# Mutations in an antibody Fv against ribonuclease P protein

The target was the ribonuclease P protein component from Stomatobaculum.

Target sequence: MRRFPSIKDNCEFRQIYESGGTRADRNLVLYLCFRPAGDSRIGISASKKIGNSVVRHRVTRVLREIFRLHRHAFTSPCDLIFVVRKDGAKQDYRTLEASFLKLCRAQGILEEARC

Starting Fv, with VH and VL each numbered sequentially: VH: EVQLVQSGAEVKKPGESLKISCKGSGYNILDASIGWVRQMPGKGLEWMGMIYPSSSKTYYSEKFKVQVTISADKSISTAYLQWSSLKASDTAMYYCARSHYGLSPALDYWGQGTLVTVSS VL: DIVMTQTPLSLSVTPGQPASISCRSSQSDPDGERAYYLHWYLQKPGQSPQLLIYELSMRASGVPDRFSGSGSGTDFTLKISRVEAEDVGVYYCMQTVERPYTFGQGTKVEIK

The predicted pose of the binder on its target:
């Protein structure tokens, strides 16, 4: 599985923002809507307030890679939007991965992992 | 520049209807929500409810749920707050305020306010 | 509904002195995530409210760095390191953890 669907349509982003459950930590905000079927999808919002284009593209790529590695462990298909907070834009891969997984567990799409 | 411009002050009698407006500019109204906030004379701020103009989905504080109707016309970037039958206790300043998608729902831009005076 | 309780309700400050305003949430925050839905507003005399601090500690555009927000759990603080005459007005905290969103009662800051 090298490719995965992403949320790119502004209409789809709006629907998730309006309806989705939300969880946050110092690095990220997660909006999540469950889907009845199909593949889980990711959207990433990294505004200019968090950094320049190099910073924003890096954090976007990191979060997409984390999604790619973990999406098959989701207990239900869902649409996820991660909003990158200013502190999150500075974090390394492992820190962003910890935030990603914590927020997903808090939303109930991952079982409690002790690995 | 983001601006929210509200309709002018209103003087009404109990039992009359009223619809006040909030017109947004400098941003795409479909990318944000509009909230309504009441401030009674000499009092603090009360969140009344909100609308997502893109979907017309609304949420109300229970206190205001049957008292007002929140709506929007996205074709003219305008949100509305409406009473079918005003009471003297509705005398207050009413603000609209915007919350942008993708961040926590802080109210980042505010209208100038619409003073509604209801007296017999 | 989440109740936000501000203290003090009124504060009289000599220019140049620090000020501190507290805001307490009625809802527990065992995971620490709800702090990021805490915002502060300033309503200057005769004006609309304006966003001052969002997401606990982020200053809104154009807000001087003498303003800072902090807190954890149910207790949040807005600090002004050196109060200036232009800082007079009523300060409100607001939670957006869940609807209905709620404001604190407000803290009136005056110059002595």

All structures and effects on binding were computed, not measured.

(1) Combining L to Y at VH position 103 with Y to D at VL position 36 made predicted affinity fall sharply, so the starting design was kept. VH L103 had formed a backbone hydrogen bond to target Y31, and VL Y36 had rested against target D25, R26 and R85. The mutant could not be placed reliably on the target. An aspartate near target D25 may have been repelled, but the two mutations were not separated.

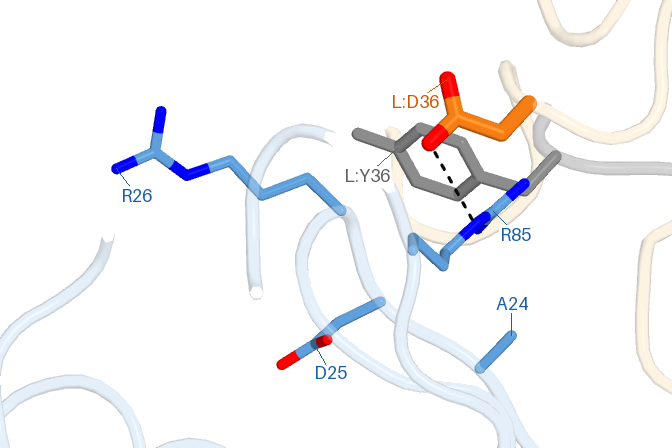
Y to D at VL position 36, with the old side chain in gray, the new one in orange, and target A24, D25, R26 and R85 in blue. Here and below, any dashes link polar atoms that lie close in one sampled model; the text follows the consensus of the predictions, so the two can differ.

(2) Y to V at VL position 36 was predicted to weaken binding relative to the starting design and was dropped. The modelled complex was uncertain, leaving the valine's contacts unknown. A short, branched side chain probably could not cover the surface that the tyrosine ring had spanned, from target D25 and R26 across to R85.

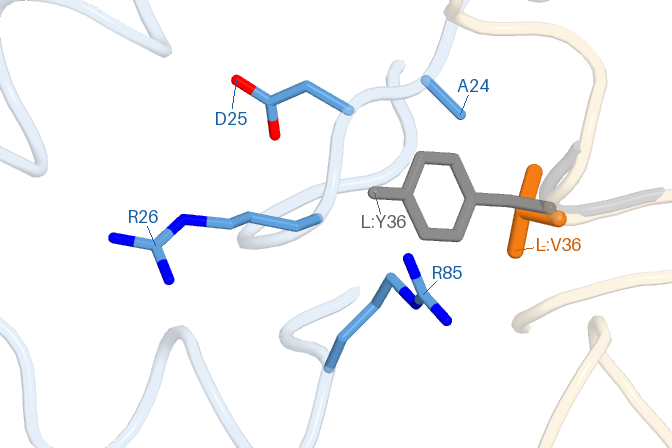
Y to V at VL position 36, with target A24, D25, R26 and R85.

(3) With E to F at VL position 33, predicted affinity rose, and this became the best design so far. The glutamate, in CDR-L1, had formed a salt bridge with target R23 and a hydrogen bond to the backbone of target A24. Phenylalanine gave up both but stayed against R23 and reached K102, L103 and A106 on a target helix. Burying a ring among these nonpolar side chains and the aliphatic stems of arginine and lysine apparently outweighed the lost polar bonds.

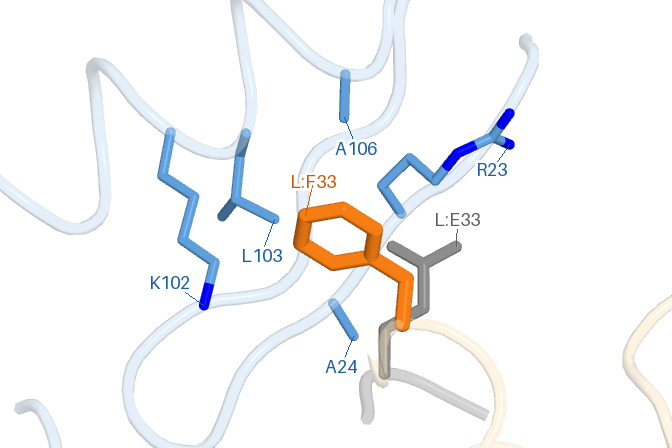
E to F at VL position 33, with target R23, A24, K102, L103 and A106.

(4) E to D at VL position 55 gave much lower predicted affinity than design 3 and was discarded. The glutamate, in CDR-L2, had formed a salt bridge with target R85. Aspartate kept the charge but was one methylene shorter, which suggested that reach mattered here, although no dependable structure was obtained to confirm it.

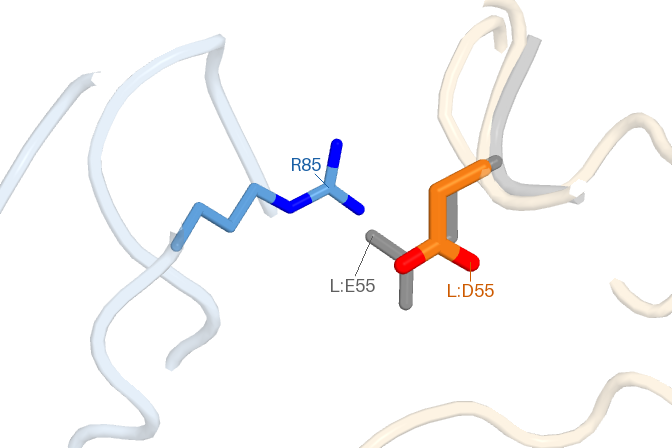
E to D at VL position 55, with target R85.

(5) F to D at VL position 33, together with E to K at VL position 55, was expected to hurt binding severely, and neither was kept. The binding geometry was unresolved. The first mutation removed the ring lying against target R23 and the neighboring helix, while the second put a positive charge where target R85 had had an acidic partner. Either could have accounted for the loss.

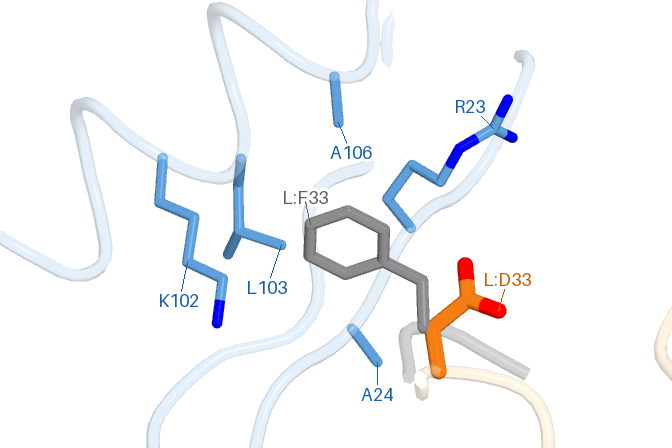
F to D at VL position 33, overlaid on the earlier design's pose, with target R23, A24, K102, L103 and A106.

(6) Y to K at VH position 101 and G to W at VH position 102 were jointly predicted to be very harmful and were not retained. In CDR-H3, Y101 had lain along target R14, Y17 and E18 and hydrogen-bonded to E18, while the backbone of VH G102 had bonded to target Y31. No trustworthy placement emerged for the mutant. Loss of the tyrosine ring, a lysine near target R14 and crowding by tryptophan were all possible causes.

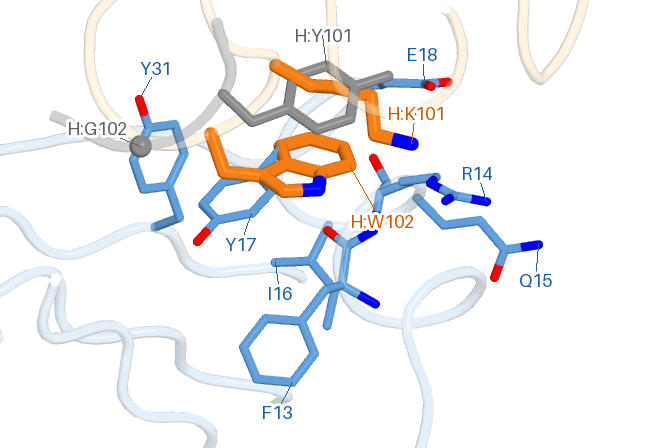
Y to K at VH position 101 and G to W at VH position 102, overlaid on the earlier design's pose, with target residues including R14, Y17, E18 and Y31.

(7) After N to L at VH position 28 and D to S at VH position 31, predicted affinity fell steeply, leaving design 3 the best design so far. VH N28 had only grazed target R14, whereas VH D31 had formed a salt bridge with it. Losing that charge pair was the likelier explanation, but the mutations came together and the new contacts could not be assigned.

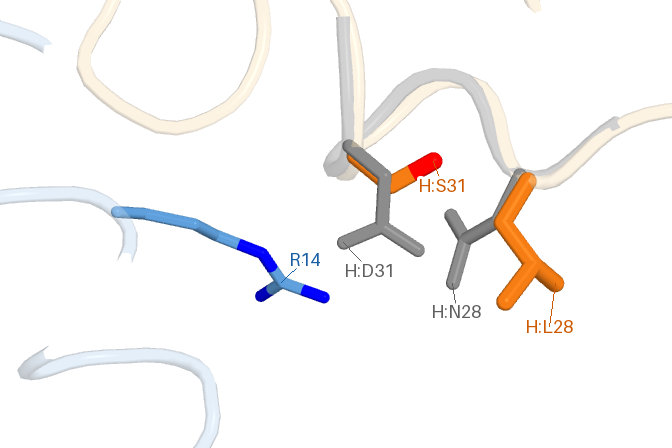
N to L at VH position 28 and D to S at VH position 31, overlaid on the earlier design's pose, with target R14.

(8) Y to Q at VL position 36 was predicted to weaken binding greatly, so the tyrosine stayed. In design 3 its ring had covered target A24, D25, R26 and R85. The glutamine model was too uncertain to interpret. Taken with design 2, the result suggested that this site favored a broad aromatic face, which neither a small hydrophobic residue nor a flexible polar one supplied.

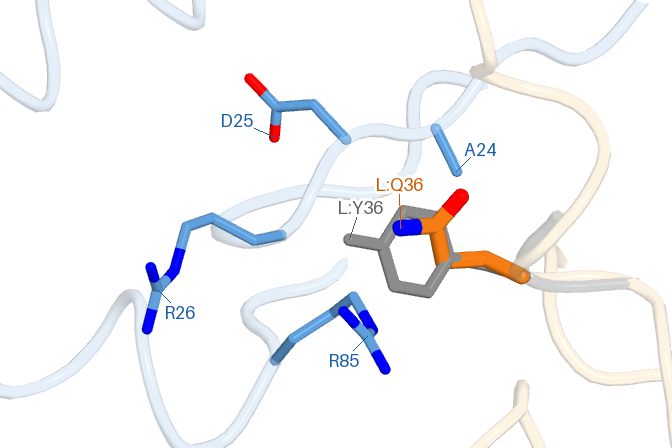
Y to Q at VL position 36, overlaid on the earlier design's pose, with target A24, D25, R26 and R85.

(9) A design with Y to Q at VH position 52 had far lower predicted affinity and was set aside. This CDR-H2 tyrosine had leaned on target E18, which in the starting design also received hydrogen bonds from VH S54 and S55. The ring may have held the glutamate in place in a way that glutamine could not, though the mutant's own contacts were undetermined.

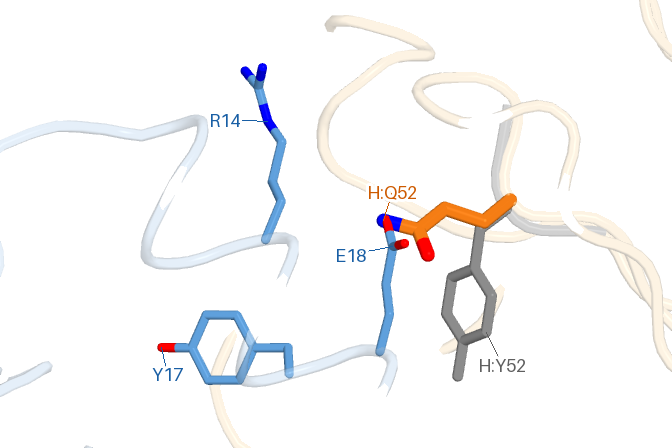
Y to Q at VH position 52, overlaid on the earlier design's pose, with target R14, Y17 and E18.

(10) Pairing Y to N at VH position 52 with M to Q at VL position 58 was expected to hurt considerably, and both were dropped. The tyrosine had contacted target E18, and the methionine had lain against target K86. No well-defined complex was predicted. Given design 9, losing the ring may have been enough, so the effect of replacing the methionine remained unknown.

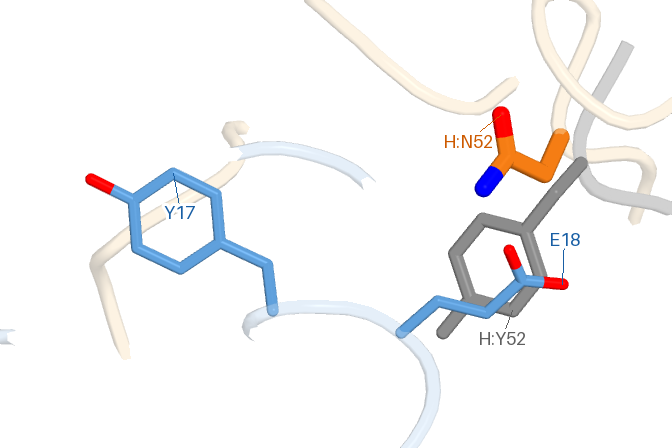
Y to N at VH position 52, with target Y17 and E18.

(11) L to W at VH position 30 caused a large fall in predicted affinity and was not carried forward. The leucine, in CDR-H1, had sat against target R14 and made a backbone hydrogen bond to it. The much larger indole may not have fitted without displacing that backbone, but the model was too unreliable to show this.

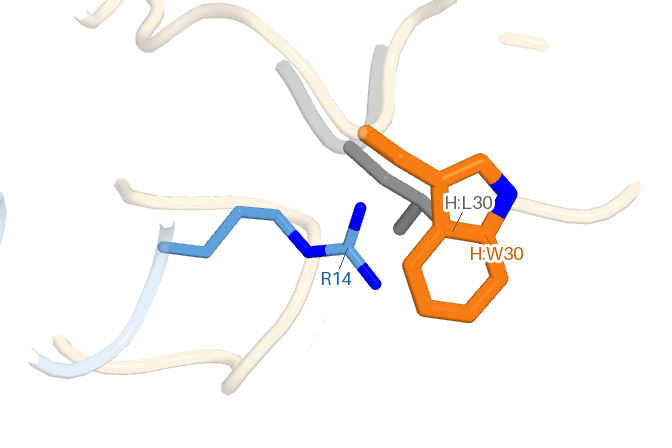
L to W at VH position 30, with target R14.

(12) With L to P at VH position 103 and G to N at VL position 32, predicted affinity was lower, and design 3 was retained. VH L103 had contacted target V83 and bonded through its backbone to target Y31, while VL G32 had only brushed target A24. Proline restricts the backbone and lacks an amide hydrogen, so it may have disturbed CDR-H3. Without a settled structure, a contribution from the asparagine could not be excluded.

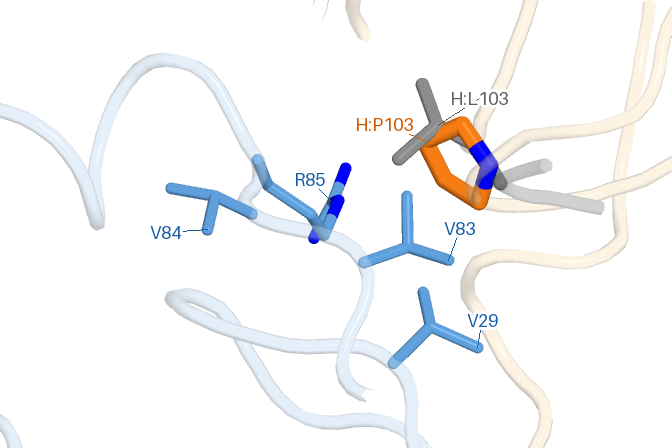
L to P at VH position 103, with target V29, V83, V84 and R85.

(13) Y to R at VH position 52 plus Y to D at VL position 36 was predicted to be strongly harmful and was rejected. The tyrosines had contacted target E18 and the patch around target R26 and R85, respectively. Although each new charge was opposite to those residues, no credible binding arrangement resulted. This was consistent with designs 2, 8 and 9, in which replacing either ring alone was costly.

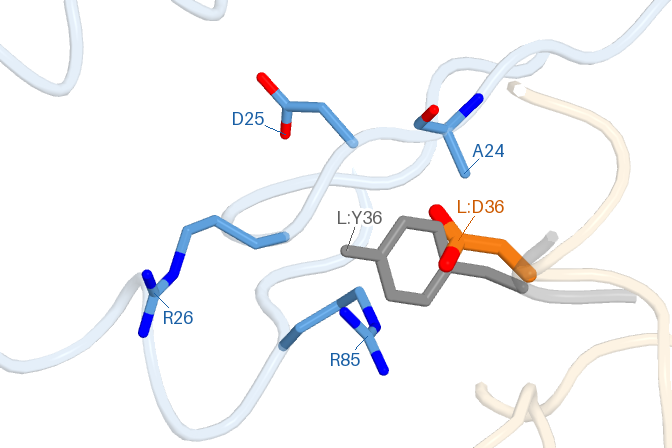
Y to D at VL position 36, overlaid on the earlier design's pose, with target A24, D25, R26 and R85.

(14) Y to R at VL position 36, combined with R to S at VL position 99, left predicted affinity far below that of design 3, which stayed the best design so far. VL R99 had made only marginal contact with target E18. Arginine at VL position 36 removed the ring and may have been repelled by target R26 and R85. The mutant's placement was doubtful, and the loss could not be divided between the mutations.

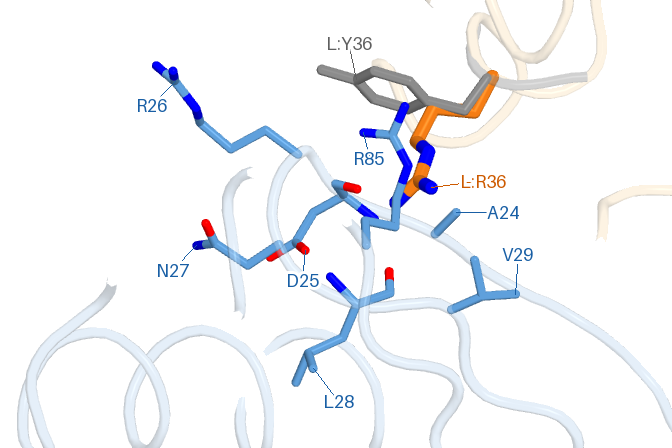
Y to R at VL position 36, overlaid on the earlier design's pose, with target residues including A24, D25, R26 and R85.

(15) Y to F at VL position 37 was predicted to strengthen binding and joined VL F33 in the best design so far. The tyrosine had contacted target T22 and A24 and hydrogen-bonded to T22. Phenylalanine lost that bond, kept both contacts and also met target R23, while VL F33 gained a backbone-to-backbone hydrogen bond with target A24. Removing the hydroxyl may have let CDR-L1 settle more closely against this target strand.

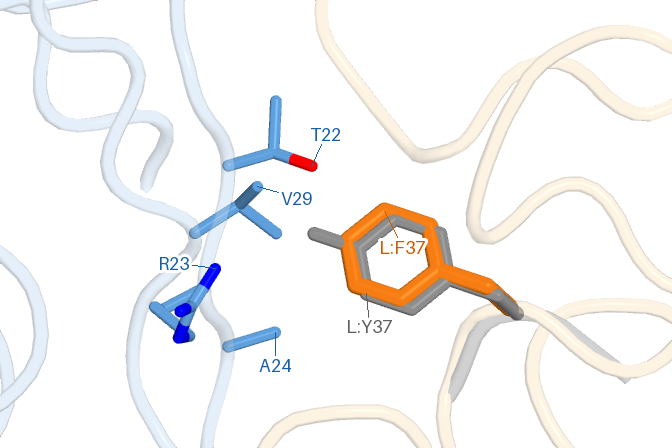
Y to F at VL position 37, with target T22, R23, A24 and V29.

(16) Following Y to K at VH position 59, predicted affinity fell relative to design 15, and the mutation was dropped. The tyrosine had only skimmed target E18, and the lysine made no lasting target contact despite its complementary charge. Elsewhere, the backbone hydrogen bond between VL F33 and target A24 disappeared, as did a hydrogen bond from VL R99 to the backbone of target E18. The cost therefore seemed indirect, perhaps arising from a shift in how the Fv sat.

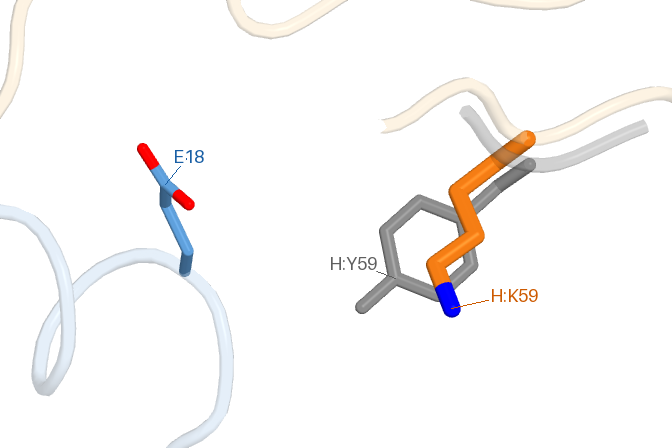
Y to K at VH position 59, with target E18.

(17) G to D at VH position 102 and P to W at VH position 105 together gave much higher predicted affinity than design 15, and both were kept. The glycine had made only faint contact with target Y17 and V83, and the proline had had no stable partner. VH D102 hydrogen-bonded to target S47 and lay against target K49, forming a salt bridge and a backbone hydrogen bond with it. VH W105 rested on target Y17 and hydrogen-bonded to target Y31. Meanwhile, VH Y101 gained contact with target V83 and left target R14 and E18, losing its hydrogen bond. The new charge pair and aromatic surface plausibly more than repaid those losses, but neither mutation was tested alone.

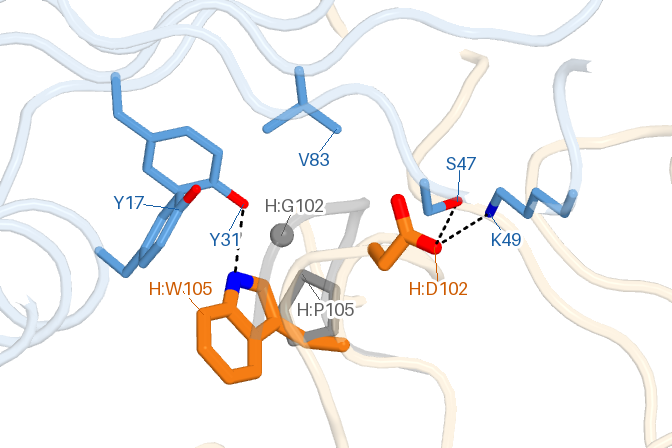
G to D at VH position 102 and P to W at VH position 105, with target Y17, Y31, S47, K49 and V83.

Design 17 was the best overall, with a confidently modelled interface and far higher predicted affinity than the starting design. It carried VL F33, VL F37, VH D102 and VH W105.

Final sequence: VH: EVQLVQSGAEVKKPGESLKISCKGSGYNILDASIGWVRQMPGKGLEWMGMIYPSSSKTYYSEKFKVQVTISADKSISTAYLQWSSLKASDTAMYYCARSHYDLSWALDYWGQGTLVTVSS VL: DIVMTQTPLSLSVTPGQPASISCRSSQSDPDGFRAYFLHWYLQKPGQSPQLLIYELSMRASGVPDRFSGSGSGTDFTLKISRVEAEDVGVYYCMQTVERPYTFGQGTKVEIK

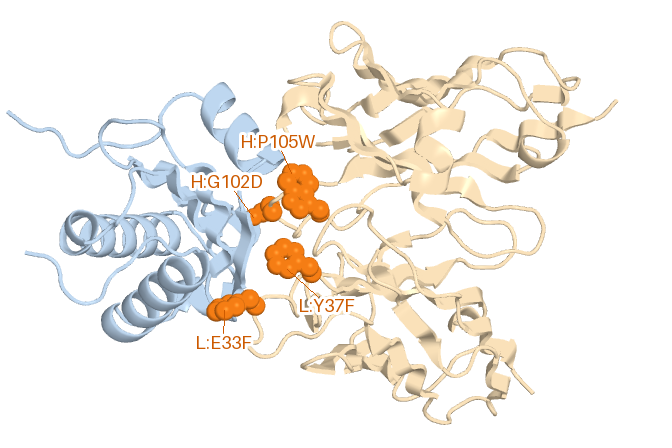
The whole final complex, with the target in pale blue, the Fv in pale orange and the side chains that differ from the start as orange spheres.

In VL, the predictions favored aromatic side chains along target residues 22 to 26. Phenylalanine at VL position 33 reached the helix around target L103, tyrosine at VL position 36 covered target A24 to R26 and R85, and phenylalanine at VL position 37 lay against target T22 and A24. Both phenylalanines were preferred over residues that had made polar bonds. At VL position 55, target R85 was better matched by glutamate than by the shorter aspartate.

In VH, the predictions favored leucine at position 30 against target R14 and tyrosine at position 52 against target E18, where VH S54 and S55, never varied, added hydrogen bonds. Evidence from paired mutations also supported aspartates at VH positions 31 and 102, facing target R14 and K49, and the aromatic VH Y101 and W105 around target Y17. The predictions argued against removing the ring at VL position 36 or VH position 52, shortening the acid at VL position 55, and placing tryptophan at VH position 30 or lysine at VH position 59.